The surface this nanobody covers lies on a monooxygenase from Actinacidiphila, where a stretch of β-strand and the loop leading into it sit beside a helix. It mixes nonpolar and acidic side chains.

Target sequence: MFGLTTRWSLAGTGSDVSDRLREYVGKESQPRFTGRPGLIEKIWTMQPGGFFAGNYLWATEQARSEFVASLATTPSKVTEIVGHGPDIIVEFEVIAVAEGGEGMAGITELGTAFRASA

Starting nanobody: QVQLVESGGGLVQAGGSLRLSCAASGRTSIIHLTGWFRQAPGKEREFVAAIGRLFGKTYYADSVKGRFTISRDNAKNTVYLQMNSLKPEDTAVYYCAAARIYDTNAENEELYDYWGQGTQVTVSS

The predicted pose of the binder on its target:
Amino acid sequence: MFGLTTRWSLAGTGSDVSDRLREYVGKESQPRFTGRPGLIEKIWTMQPGGFFAGNYLWATEQARSEFVASLATTPSKVTEIVGHGPDIIVEFEVIAVAEGGEGMAGITELGTAFRASA
Amino acid sequence: QVQLVESGGGLVQAGGSLRLSCAASGRTSIIHLTGWFRQAPGKEREFVAAIGRLFGKTYYADSVKGRFTISRDNAKNTVYLQMNSLKPEDTAVYYCAAARIYDTNAENEELYDYWGQGTQVTVSS
């Protein structure tokens, strides 16, 4: 699996930025990434006032590379909300995953983002 | 695996200009930050400038701001350092360096995984 993290610093940003990011994720970003070909999983993470990040697991290196290339040409709503671009972009290899005792139940409770069965 | 080759160094009179080039080859798609460092005889290597691959954000050491301009040509996998108003203090070996991580703390030498062999810049008074 081919990992990618993009992170924005929230230091010095307006007090409403975290709420605007939550709204953006729920209304726009999460639905857009749900079911995306080549993507195994995306997890949005935030420490309010500290950072906001997108954390991706891609099925192939090509899928990751195509997405990374698109970042330069696609307007970023996160950058617009935060007022500046990401402060970290890193690609990584996933060397192991363990499924914990709670399994997927907790993740699905966060997510109307998982695709419904037809 | 990335290879970096610098060119454009040489001898120039104070007040003059040079343009350095850093051509990257190999798996260049994994590079997110490219920068220049320099080392004068008897001194520690110091940061000069860097540029991000995706958004083109630039970073400069205070000693070169307003005189040096870093730029890139992604189609050629080449980063340039335009050095104007050169001073004898700019005399050094200039190294191109590349990192697999983008970090706004771009002056941190430890970020950089790949290094060129260096090119000499000599500024005569």

Residues are numbered sequentially along each chain, not by an antibody scheme. All structures and binding effects here are computed; none has been measured. Each trial edits the best design so far, called the parent. The first parent is the starting nanobody, which has no reliably predicted position on the target.

## Trial 1: F55Y and Y102F

Assuming the binder acquires F55Y and Y102F, the complex is predicted to be less stable. The edits add a hydroxyl to an aromatic ring in CDR2 and remove one in CDR3. Neither design docks convincingly, so no contacts explain the loss. The parent stays.

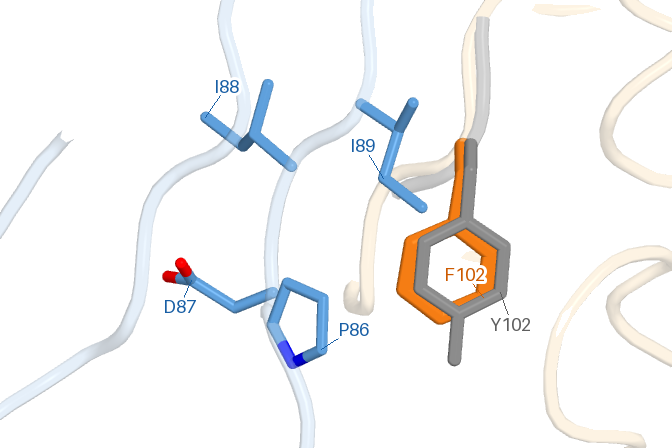
Binder edit Y102F is shown with target P86, D87, I88 and I89, with the old side chain gray, the new one orange and target residues blue. Each close-up shows one of several predicted models, with close polar atoms joined by dashes; the description keeps to bonds found in a majority of the models.

## Trial 2: R53T, L54Y, I101V and D103T

If R53T, L54Y, I101V and D103T are made, the binder is expected to bind worse. CDR2 loses a positive charge and gains a ring, while CDR3 loses a negative charge and some nonpolar bulk. The binding position remains uncertain and the cause unclear, and all four edits are dropped.

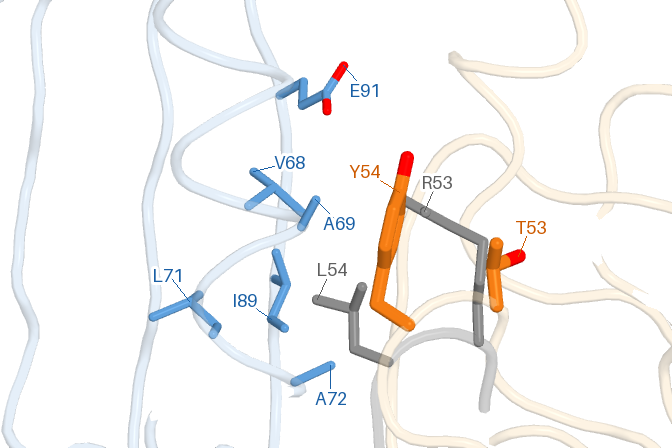
Binder edits L54Y and R53T appear with target V68, A69, L71, A72, I89 and E91.

## Trial 3: R27N, F55M, D103R and T104Y

Should the binder carry R27N, F55M, D103R and T104Y, its predicted affinity falls. These edits span all three CDRs and include a charge reversal at 103. Again there is no dependable interface to interpret, and the parent is kept.

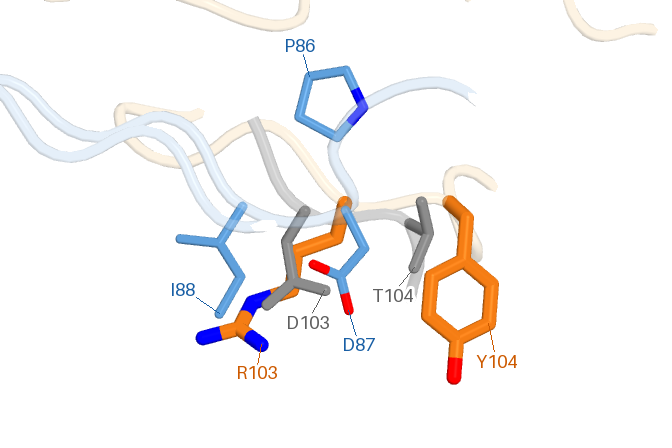
Binder edits T104Y and D103R appear with target P86, D87 and I88.

## Trial 4: S29E and Y102T

After S29E and Y102T, the binder shows a modelled loss in affinity relative to the parent. CDR1 gains an acid, and CDR3 trades a ring for a small polar group. With the docking still unresolved, we cannot say which matters. Neither is retained.

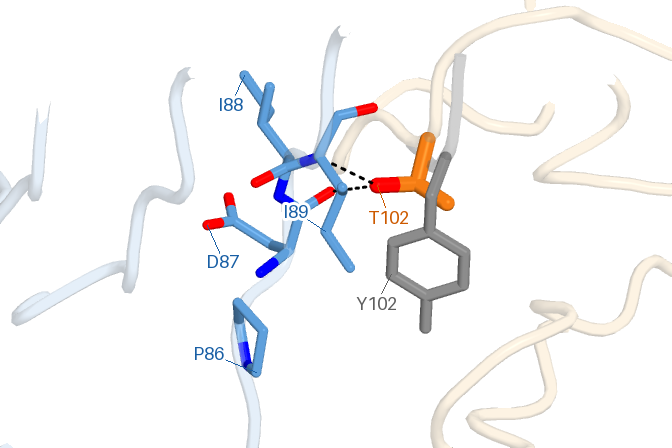
Binder edit Y102T appears with target P86, D87, I88 and I89.

## Trial 5: H32Y and T34V

Benchmarked against the parent, the H32Y and T34V variant ranks far higher for predicted binding. A well-defined complex now emerges. In CDR1, Y32 rests against target V68, I89 and E91 and hydrogen-bonds to E91. Tyrosine suits such a mixed patch, since its ring can cover nonpolar groups while its hydroxyl reaches a carboxylate.

V34 makes no lasting contact with the target. That makes Y32 the likelier cause, but the edits arrive together, and V34 could help by shaping the loop. Both enter the new parent.

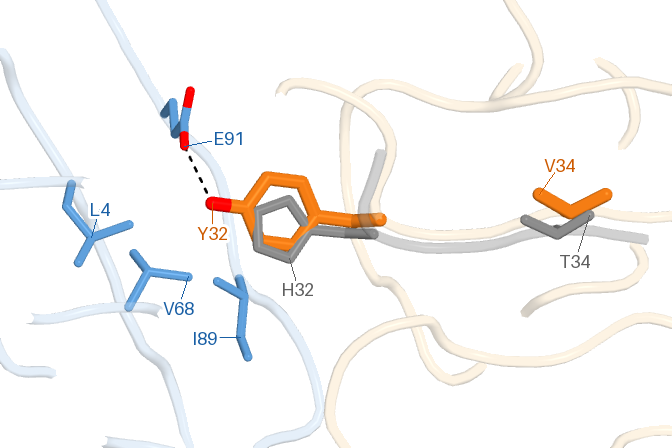
Binder edits H32Y and T34V appear with target L4, V68, I89 and E91.

## Trial 6: Y32V and R53V

Assuming the binder acquires Y32V and R53V, the modelled complex is far less stable. It no longer has a clear docking position. Valine lacks the reach of Y32 and cannot replace its hydrogen bond to target E91, whereas R53 in CDR2 only grazes target V68. The edit at 32 is therefore the stronger suspect. The parent stands.

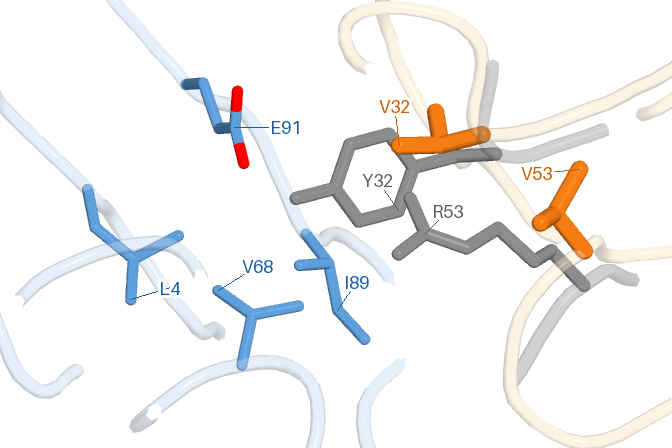
Binder edits Y32V and R53V appear with target L4, V68, I89 and E91.

## Trial 7: R53W and Y102W

If R53W and Y102W are made, predicted binding is far worse. In the parent, Y102 lies against target D87 and I89, and its backbone hydrogen-bonds to that of I89, much as neighboring β-strands pair. The variant cannot be placed reliably. A bulkier ring may disturb this pairing, or W53 may crowd the helix at target V68. Both edits are discarded.

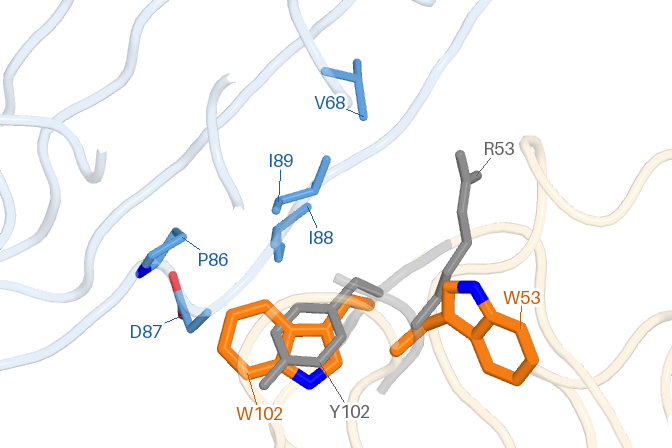
Binder edits Y102W and R53W appear with target V68, P86, D87, I88 and I89.

## Trial 8: Y32W and T104I

Should the binder carry Y32W and T104I, its computed affinity falls sharply. The defined interface disappears. Tryptophan is aromatic, but it is larger than Y32 and has no hydroxyl to offer target E91. In CDR3, the parent's T104 touches target D87 and shares a backbone hydrogen bond with it, so isoleucine would put a nonpolar group beside an acid. Either change could be responsible, and neither is kept.

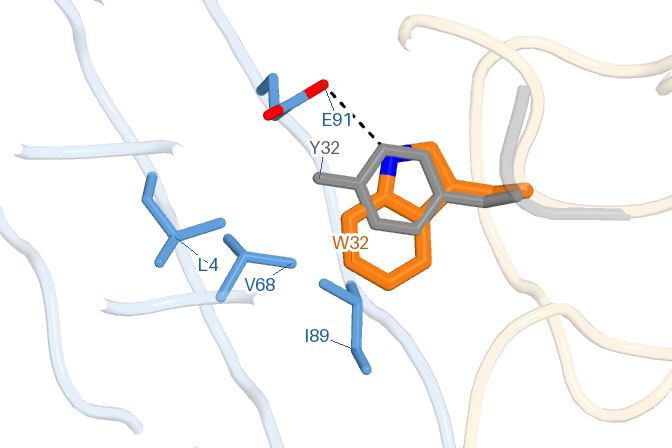
Binder edit Y32W appears with target L4, V68, I89 and E91.

## Trial 9: F55I and T104S

After F55I and T104S, the binder shows a large predicted loss in affinity. The parent's F55 spreads over a nonpolar patch formed by target L71, A72, P86 and I89. Isoleucine replaces that flat ring with a chain branched close to the backbone, while serine removes a methyl beside target D87. The variant has no settled position, and this trial alone cannot separate the two effects. The parent stays.

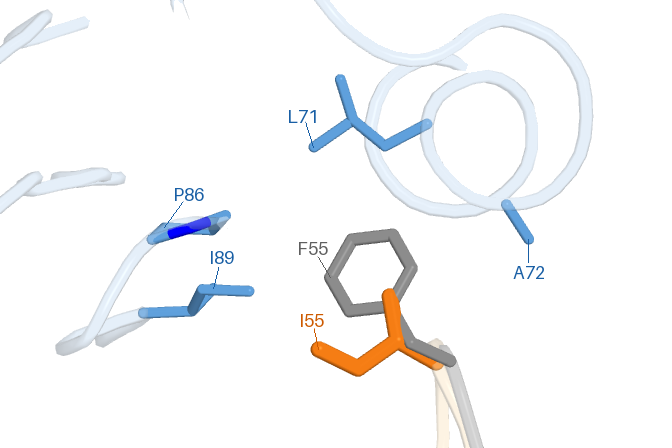
Binder edit F55I appears with target L71, A72, P86 and I89.

## Trial 10: F55L and T104S

Benchmarked against the parent, the F55L and T104S variant ranks higher for predicted binding. L55 keeps only the contact with target P86, S104 preserves the packing and backbone bond with target D87, and binder Y102 now also reaches target I88. Both edits carry forward, although we cannot divide the gain between them.

This variant differs from the previous one only in having leucine rather than isoleucine at 55, so that choice accounts for the gap between them. Leucine branches farther from the backbone, which may fit the loop or the target surface better.

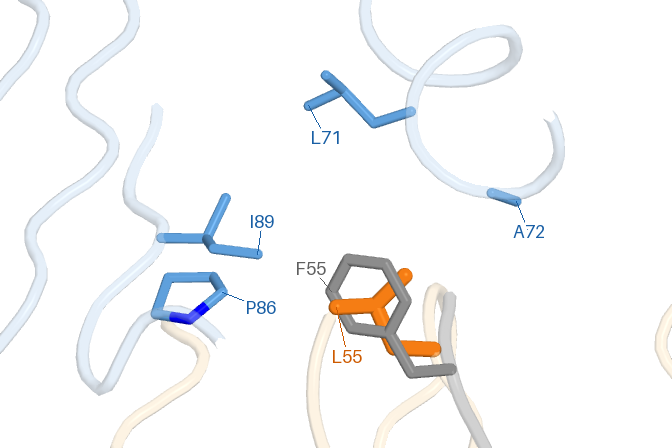
Binder edit F55L appears with target L71, A72, P86 and I89.

## Trial 11: I30T, R53I, I101M and E109Q

Assuming the binder acquires I30T, R53I, I101M and E109Q, the complex is expected to be more stable. In CDR3, I101 touches target I88 and V90, whereas M101 keeps only V90. I53 gives up the arginine's glancing contact with target V68, and positions 30 and 109 have no persistent target contact before or after. The contacts thus do not explain the gain. All four edits join the parent.

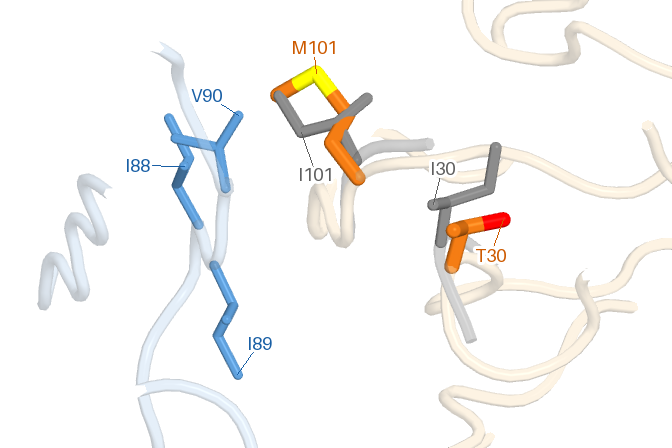
Binder edits I101M and I30T appear with target I88, I89 and V90.

## Trial 12: Y32D

If Y32D is made, the binder is predicted to bind far worse. The docking becomes uncertain, and this single edit shows that position 32 matters in its own right. Aspartate removes the ring covering target V68 and I89 and probably sets a negative charge near target E91, formerly a hydrogen-bond partner. Y32 stays.

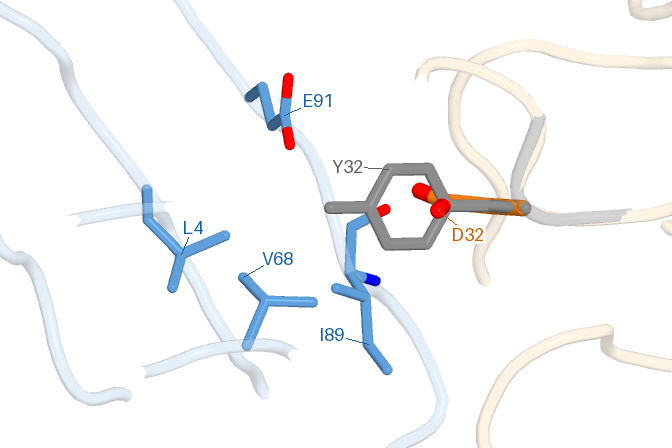
Binder edit Y32D, laid onto the parent's pose, appears with target L4, V68, I89 and E91.

## Trial 13: Y32S, M101G, Y102P and S104T

Should the binder carry Y32S, M101G, Y102P and S104T, its modelled affinity drops steeply. No credible binding position remains. Serine is probably too short to replace Y32, and glycine has no side chain for target V90. Proline removes the ring lying on target D87, I88 and I89, along with the backbone NH that strand pairing can use. T104 restores a residue already tolerated beside target D87. The blame cannot be apportioned, and the parent is unchanged.

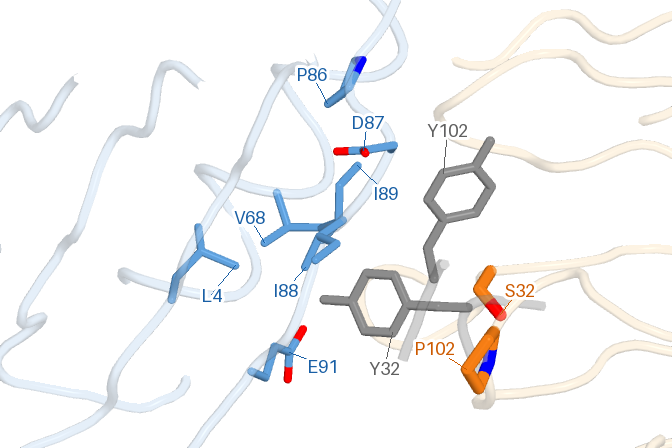
Binder edits Y102P and Y32S appear with target L4, V68, P86, D87, I88, I89 and E91.

## Trial 14: L55D

After L55D, the binder shows a large computed loss in affinity relative to the parent. Leucine rests on target P86, while the aspartate variant has no trustworthy placement. The two side chains branch alike, so the likely problem is the cost of pulling a charge out of water onto a nonpolar patch. L55 stays.

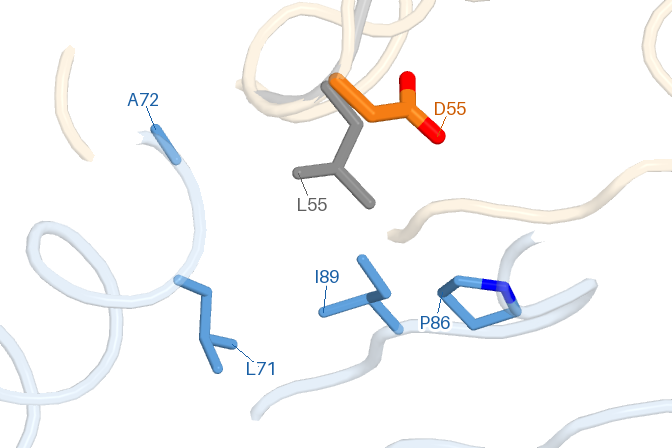
Binder edit L55D, laid onto the parent's pose, appears with target L71, A72, P86 and I89.

## Trial 15: N105R

Benchmarked against the parent, the N105R variant ranks higher for predicted binding. Neither side chain at this CDR3 position touches the target consistently, so contacts offer no explanation. Longer-range attraction to acids such as target D87 is possible, but speculative. The edit is kept.

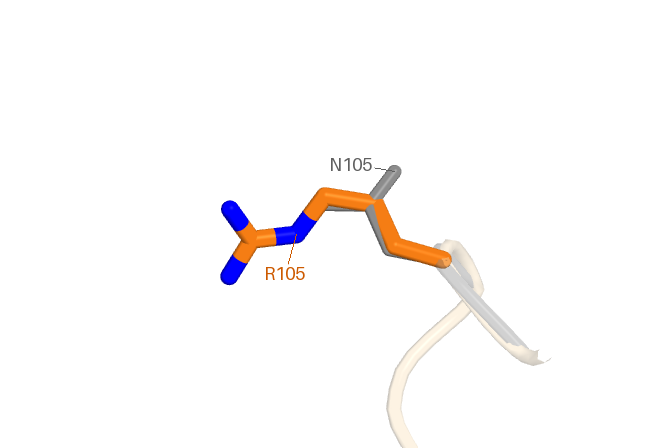
Binder edit N105R is shown with no target residue close enough to be drawn.

## What the predictions favor

The best design overall comes from trial 15, and its predicted binding far exceeds that of the start. It carries I30T, H32Y, T34V, R53I, F55L, I101M, T104S, N105R and E109Q.

Final nanobody: QVQLVESGGGLVQAGGSLRLSCAASGRTSTIYLVGWFRQAPGKEREFVAAIGILLGKTYYADSVKGRFTISRDNAKNTVYLQMNSLKPEDTAVYYCAAARMYDSRAENQELYDYWGQGTQVTVSS

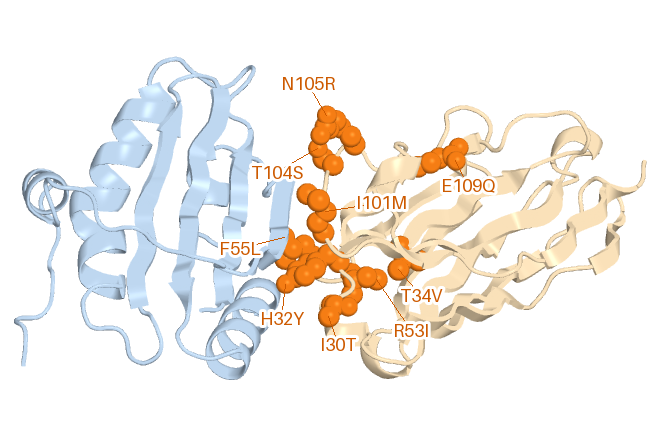
The whole final complex is shown with the target pale blue, the binder pale orange and side chains that differ from the start as orange spheres.

The predictions favor tyrosine at binder position 32, covering target V68 and I89 and hydrogen-bonding to E91. In CDR2 they favor nonpolar side chains, with binder L54 against target V68 and L71, and binder L55 on target P86. CDR3 follows the target's strand and adjoining loop: binder M101 meets target V90, while binder Y102 and a small, polar S104 make backbone hydrogen bonds to target I89 and D87, respectively.

They argue most clearly against aspartate at binder 32 or 55, and against isoleucine in place of leucine at 55. Other replacements for Y32, and tryptophan or proline at 102, also look worth avoiding, although those are tested only alongside other edits.